# Designing a minibinder against a DUF3757 protein

The surface this binder covers is a patchwork of strands, loops and helices, with exposed aromatic side chains alongside positively charged ones. It belongs to the target, a DUF3757 domain-containing protein from Oceanospirillales. The binder is a helical protein of 65 residues.

Target sequence: MLFKGVLLGLLLVSQWTLAAESEIYLLGRFTYKGTPVSQAVILTDKRVTELEQCRDFVRYQVRGTKRGKNYYRHYVRAQRKGVNIVAHYSCIETSLNVSRWNAHDFYDKVYLVDLRSGQHFTRYADTNSCWAAIRKDPDKHSRKLYCAKMNQTLLPVE

Starting binder: MKLTEKERQELLEILRQQLRDAKKELARHIANADKVSPQEYRDIVKEIIILIDFLKALIEWLESQ

Co-folded model of the target and the binder:
Amino acid sequence: MLFKGVLLGLLLVSQWTLAAESEIYLLGRFTYKGTPVSQAVILTDKRVTELEQCRDFVRYQVRGTKRGKNYYRHYVRAQRKGVNIVAHYSCIETSLNVSRWNAHDFYDKVYLVDLRSGQHFTRYADTNSCWAAIRKDPDKHSRKLYCAKMNQTLLPVE
Amino acid sequence: MKLTEKERQELLEILRQQLRDAKKELARHIANADKVSPQEYRDIVKEIIILIDFLKALIEWLESQ
Repeated sequence: MLFKGVLLGLLLVSQWTLAAESEIYLLGRFTYKGTPVSQAVILTDKRVTELEQCRDFVRYQVRGTKRGKNYYRHYVRAQRKGVNIVAHYSCIETSLNVSRWNAHDFYDKVYLVDLRSGQHFTRYADTNSCWAAIRKDPDKHSRKLYCAKMNQTLLPVE
Repeated sequence: MKLTEKERQELLEILRQQLRDAKKELARHIANADKVSPQEYRDIVKEIIILIDFLKALIEWLESQ
């Protein structure tokens, strides 16, 4: 009786913790064309909460949809100053606590973004230390491995 | 991107000037925040902050070359 109750309790706790919130996000990378200089934004949109919706958004951004244009418009001033920005979108799934994007915050946080096998975000003190880490990687030319400045944090839930 | 040292220094000077100008523009909008709607202010400031941060990162990258 006690053994069976303990086993059921362990299973319920394990299932509850394994079902912890993992969410689909759109990751926008905005790169100065021809350089490794990037900003990244994790975008939250009620209509982009499922993998298919995220994939549809990525497809439509290439065709100049209204939604893609709305996100890109924040870079119009840079474009006018000759900073030619290329946008790439990826679908990510993470249980990390992603802070709210705030338009008034400087992009003063540096992340190494690794999308090669899963989605890994590593905070660095500055862009030079992040670029140095990429130069040491045997797959340093991968488009799925890059440094980006962000105004958001990605922290473990707790 | 491969640049001669002369081209790199010329680009750095252009970018440094653009950064100085963008910082002045931001300061002007902050000083005049009450002269536009809150939404117009947020949109303008957002765009200038994005530009400033790109310019800083690009200058840093070119300096590391």

All structures and binding outcomes here come from computation, not measurement. Each step makes one or more swaps in the baseline, the best binder so far.

1. What happens with Q18T in helix 1 and L58F in helix 2? The pair scores below the baseline. Q18 originally hydrogen bonds to the backbone of target K81, and L58 rests against target Y32. The variant cannot be placed reliably, so neither swap can be singled out.

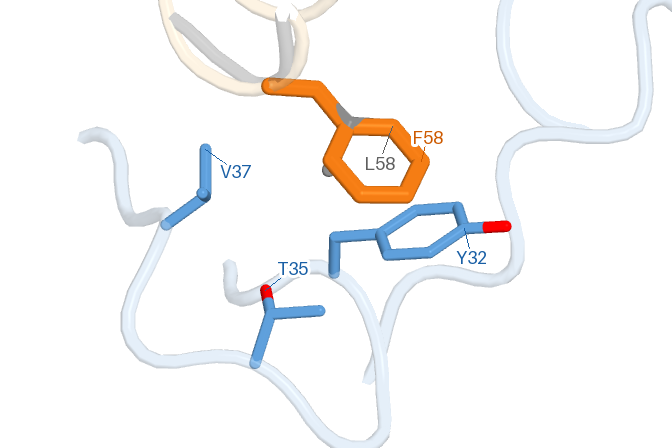
L58F near target Y32, T35 and V37, with the old side chain gray, the new one orange and target residues blue. Dashes in these pictures mark polar contacts in a single prediction; the text follows the consensus of the predictions, so the two can differ.

2. How does K46R in helix 2 fare? It is a predicted gain and joins the baseline. Like lysine, arginine hydrogen bonds to target H74 and touches target W101 and A103, but its charge is no longer close to target R73. Reduced repulsion between positive charges may explain the gain.

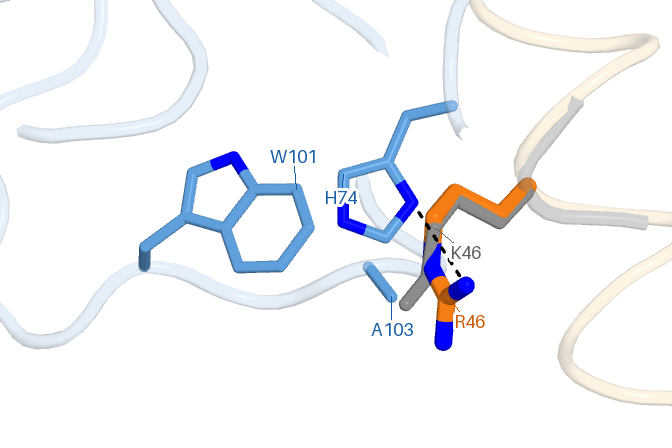
K46R with target H74, W101 and A103.

3. What do E47F and I49K, both in helix 2, do together? Predicted affinity is far lower. E47 forms a salt bridge with target R77, while I49 lies against target H104 and F106. No dependable pose emerges, perhaps because the swaps remove a charge pair and put a new charge beside aromatic rings.

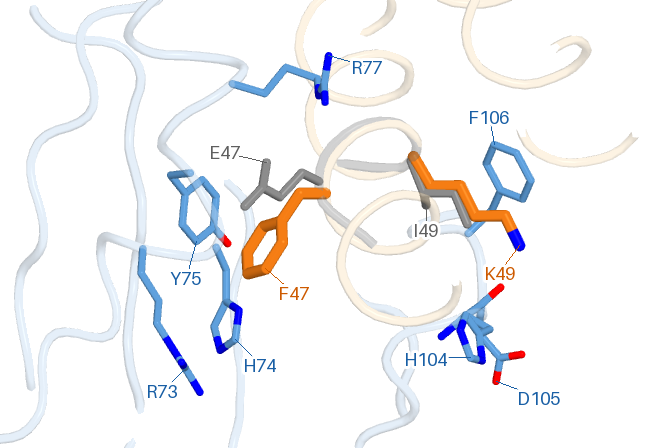
E47F and I49K laid onto the baseline's pose, with target H74, R77, H104 and F106.

4. What follows from I44W in helix 2? The calculation disfavors it. I44 only grazes target R77, and the much larger tryptophan may not fit there, though the variant's placement is too uncertain to show a clash.

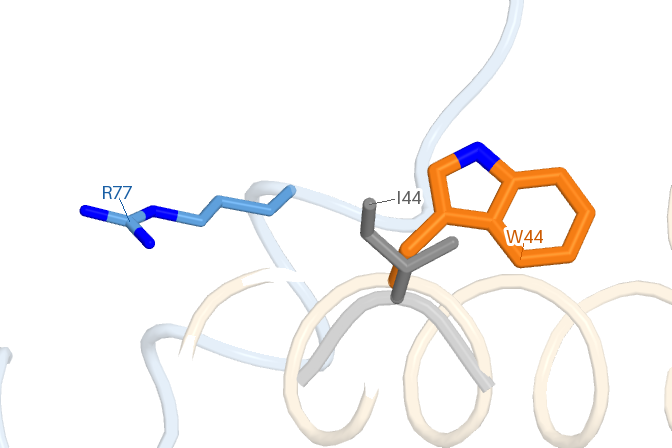
I44W beside target R77.

5. What does F54Y do by adding a hydroxyl in helix 2? It brings a large predicted loss. F54 nestles among target F30, V37, S38, Q39, Y75, V83 and I85. The variant has no trustworthy pose, but this largely nonpolar pocket may bury the hydroxyl without offering it a hydrogen bond.

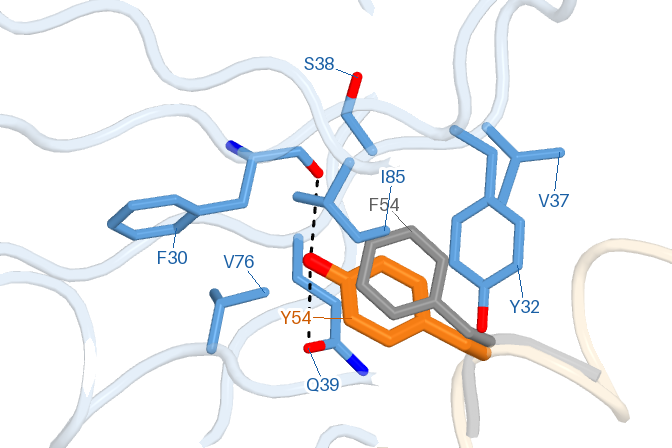
F54Y among target F30, V37, S38, Q39 and I85.

6. Where does I49F rank? It falls below the baseline. Isoleucine touches both target H104 and F106, whereas phenylalanine keeps only F106. Nearby, binder V45 loses target H104, and binder I50 loses both target Y107 and its backbone hydrogen bond to target Q39. The ring seems to disturb its neighbours' fit.

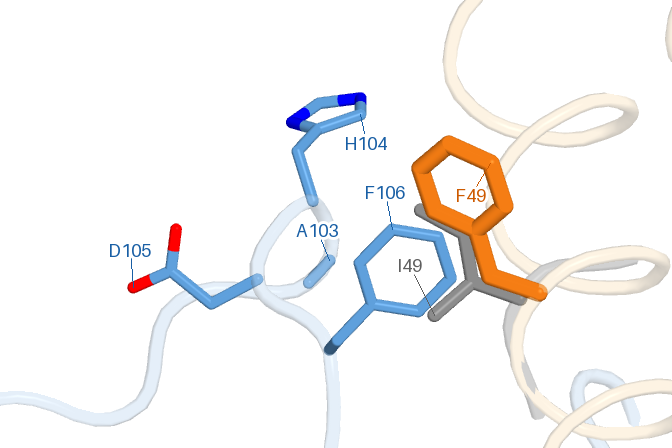
I49F with target A103, H104, D105 and F106.

7. How about I49L with E60S, further along helix 2? Predicted affinity is lower. Leucine keeps target F106 but not H104, and serine drops the hydrogen bond from E60 to target T127. The binder shifts, and its R46 trades target H74 for H104. Either swap could be responsible.

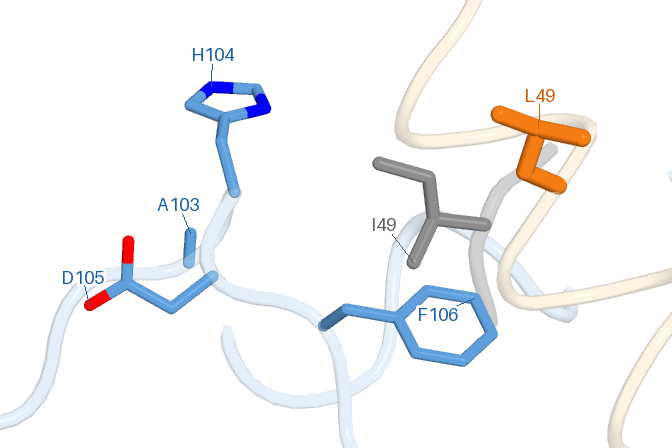
I49L beside target H104 and F106.

8. What is the effect of D53P in helix 2? The calculation strongly disfavors it. D53 sits against target F106 and Y107 and hydrogen bonds to the latter's backbone. Proline cannot make that side-chain bond and tends to break helices, either of which might explain why no convincing complex appears.

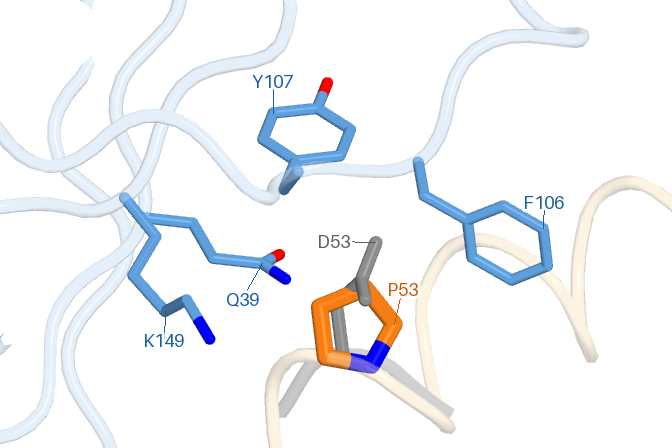
D53P with target Q39, F106, Y107 and K149.

9. How does W61L, near the end of helix 2, compare? It is a predicted loss. The broad tryptophan ring spans target T35, P36, V37 and W131. Leucine probably covers less of that surface, although its position is uncertain.

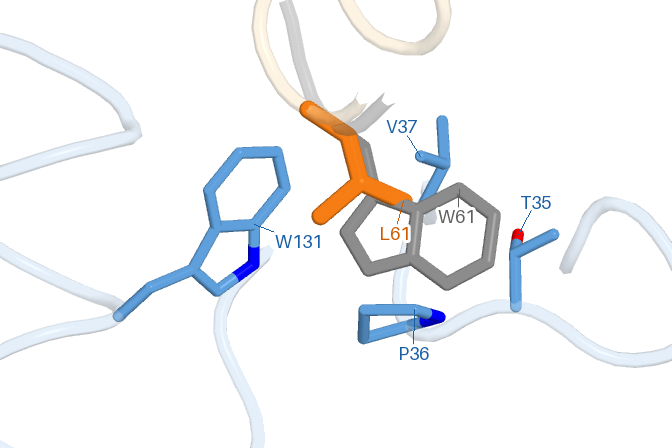
W61L with target T35, P36, V37 and W131.

10. What if I49L is paired with D53H? The pair scores far below the baseline and has no reliable pose. Both original residues touch target F106, and histidine may be unable to reproduce the aspartate's bond to the target Y107 backbone. The share due to each swap is unknown.

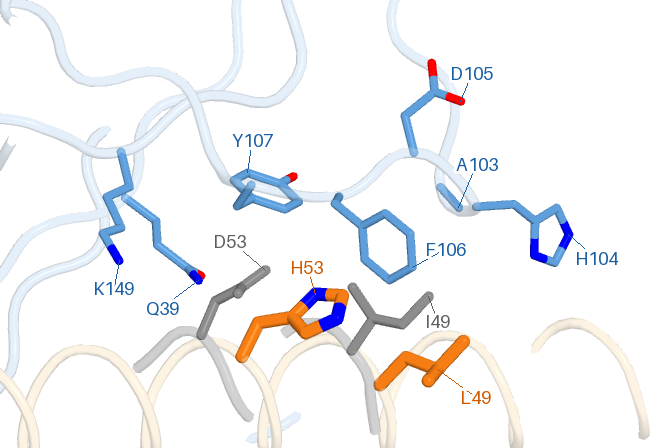
D53H and I49L near target Q39, H104, F106 and Y107.

11. What comes of F54S? Predicted affinity is far lower. Serine removes the ring that meets target F30, V37 and I85, and the binder's placement becomes uncertain. Serine and tyrosine differ greatly in size but share a hydroxyl, suggesting that polarity suits this pocket poorly.

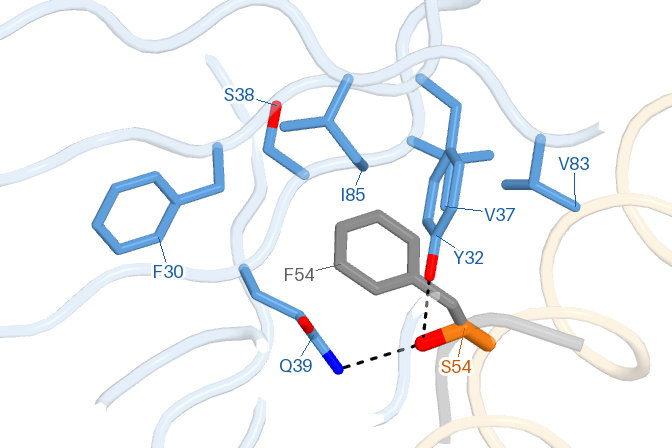
F54S among target F30, V37, V83 and I85.

12. How does the calculation judge E25I in helix 1? It scores far below the baseline. E25 forms a salt bridge with target R77, which uncharged isoleucine cannot do. Losing that attraction is a likely cause, though there is no dependable pose to inspect.

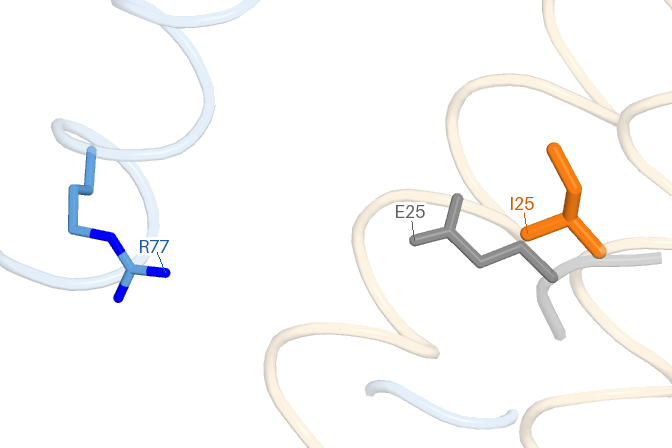
E25I beside target R77.

13. What about A57N in helix 2? The result is a large predicted loss. A57 only brushes target V37, W131 and K149. The variant cannot be placed with confidence, but light contact may mean a narrow gap with little room for a larger, polar side chain.

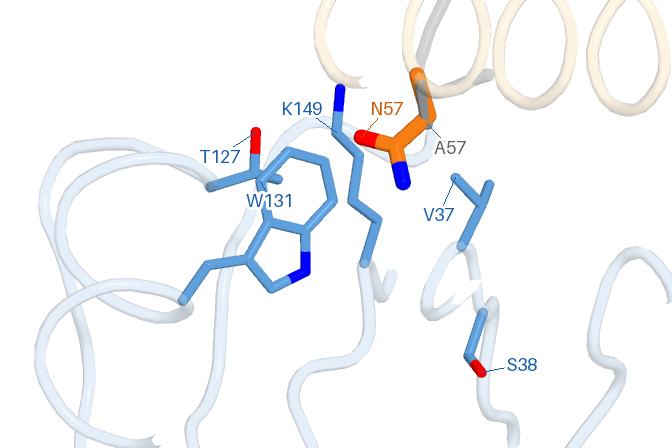
A57N near target V37, W131 and K149.

14. Where do I48D and F54G, both in helix 2, leave the design? It scores below the baseline, with an uncertain pose. The swaps remove the isoleucine resting on target R77 and the ring in the pocket around target V37 and I85. Glycine may also loosen the helix, but these effects cannot be separated.

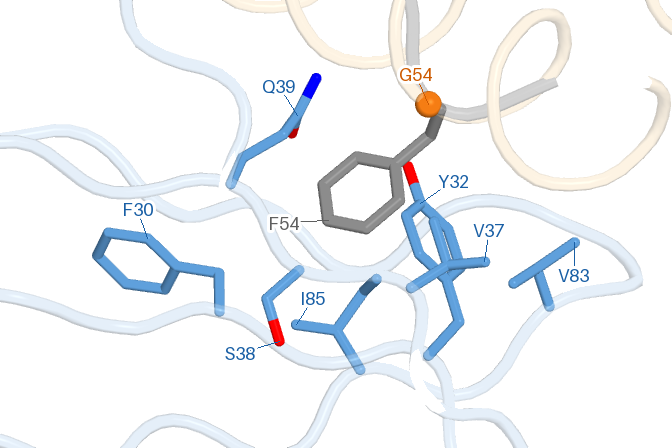
F54G among target F30, V37, V83 and I85.

15. What do R42S and D53M in helix 2 bring? The calculation strongly disfavors them and finds no reliable placement. R42 leans on target H104, which serine may not reach, and methionine lacks the carboxylate that bonds to the target Y107 backbone. Every variant replacing D53 so far fares badly, though only proline is tested alone.

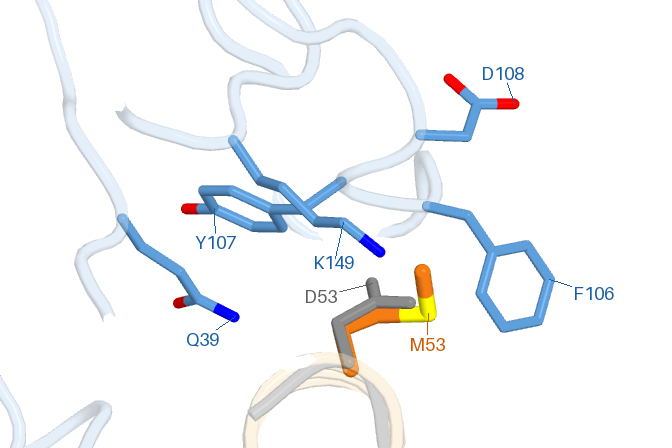
D53M with target Q39, F106, Y107 and K149.

16. What happens with L58V? It gives a large predicted gain and is carried forward. Leucine meets target Y32, while valine also meets target T35 and V37. The pose shifts, bringing binder M1, L15 and Q18 against target G34, Y32 and V83, respectively, as binder V45 leaves target H104 and binder R46 leaves target H74. The shorter, branched side chain plausibly lets this end of the binder settle closer.

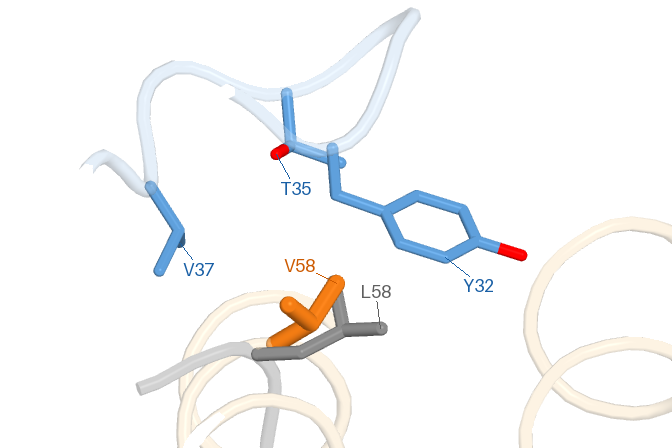
L58V with target Y32, T35 and V37.

17. How do L3M in the opening loop and L15V in helix 1 fare? Predicted affinity is higher, and both enter the baseline. Binder position 3 still skims target G34, position 15 still rests on target Y32, and binder W61 loses target W131. These contacts do not explain the gain or show which swap supplies it.

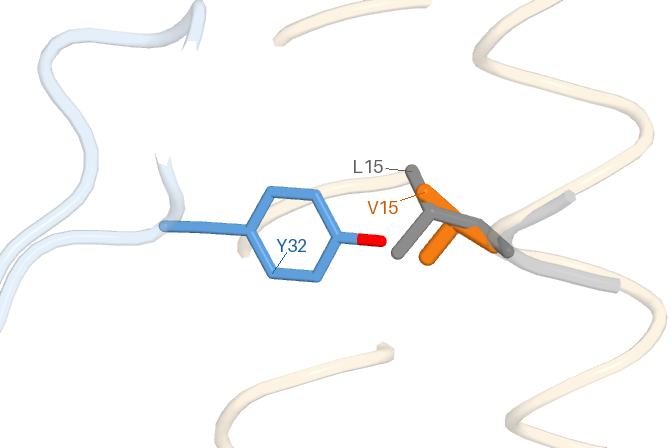
L15V beside target Y32.

18. What does F54A do on this baseline? It scores about the same, so F54 stays. The ring touches target T31, V37, S38, Q39, Y75 and I85, of which alanine keeps only Y75. In possible compensation, binder I50 and L51 gain target H74, binder W61 regains target W131, and binder R28 no longer sits near the like charge of target K81. A small nonpolar residue appears tolerable, at least in this version of the binder.

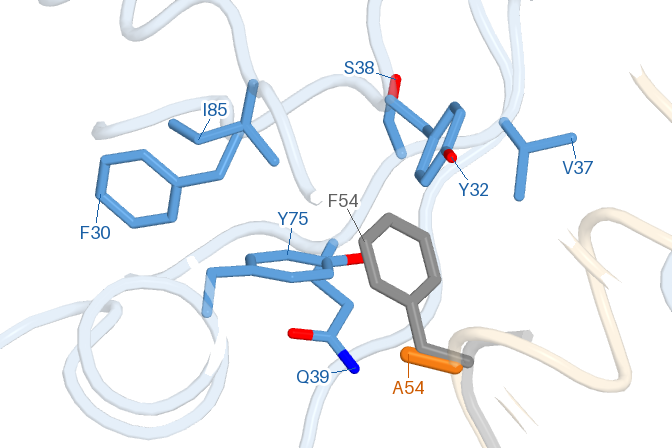
F54A among target V37, S38, Q39, Y75 and I85.

19. How does I14M in helix 1 compare? Predicted affinity is essentially unchanged, and the baseline keeps I14. Both side chains make only glancing contact with target Y32, so this exchange of nonpolar residues probably alters little at the interface.

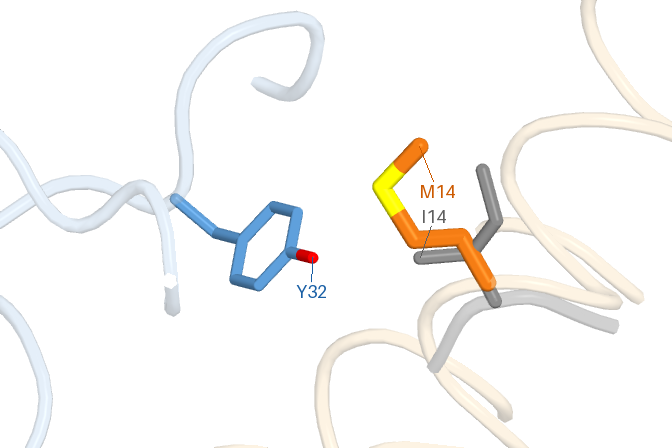
I14M beside target Y32.

The best design overall is the one from step 17, carrying L3M, L15V, K46R and L58V. Its predicted affinity is far higher than that of the start, and its interface is modelled with confidence.

Final binder: MKMTEKERQELLEIVRQQLRDAKKELARHIANADKVSPQEYRDIVREIIILIDFLKAVIEWLESQ

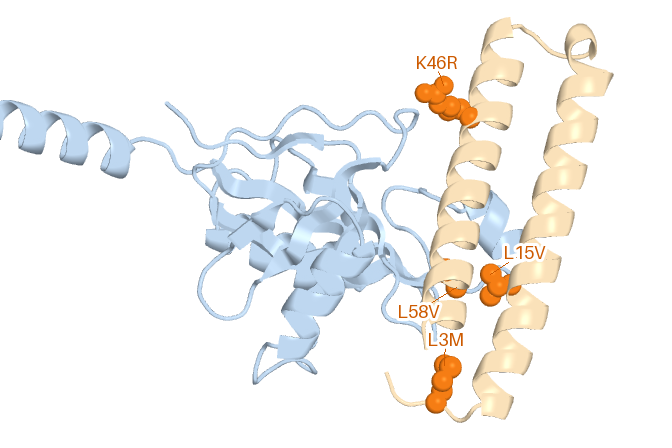
The whole final complex, with the target pale blue, the binder pale orange and side chains that differ from the start as orange spheres.

Against this target, the predictions favor a nonpolar face on helix 2. Binder I49, I50 and L51 cover the region around target Y75 and F106, while binder V58 and W61 cover the stretch from target Y32 to V37. Shape matters: the preferred residues are isoleucine at 49, compact valine at 58 and broad tryptophan at 61. Binder position 54 accepts phenylalanine or, in the final design, alanine, while hydroxyl-bearing replacements are strongly disfavored on the earlier baseline.

Around that face, the predictions favor acidic residues facing target R77, at binder position 25 and probably 47, along with arginine at binder position 46. Aspartate is the safest choice at 53, although it makes no clear contact in the final model. They argue against tryptophan at 44, phenylalanine at 49, proline at 53 and asparagine at 57, where a small alanine is preferred.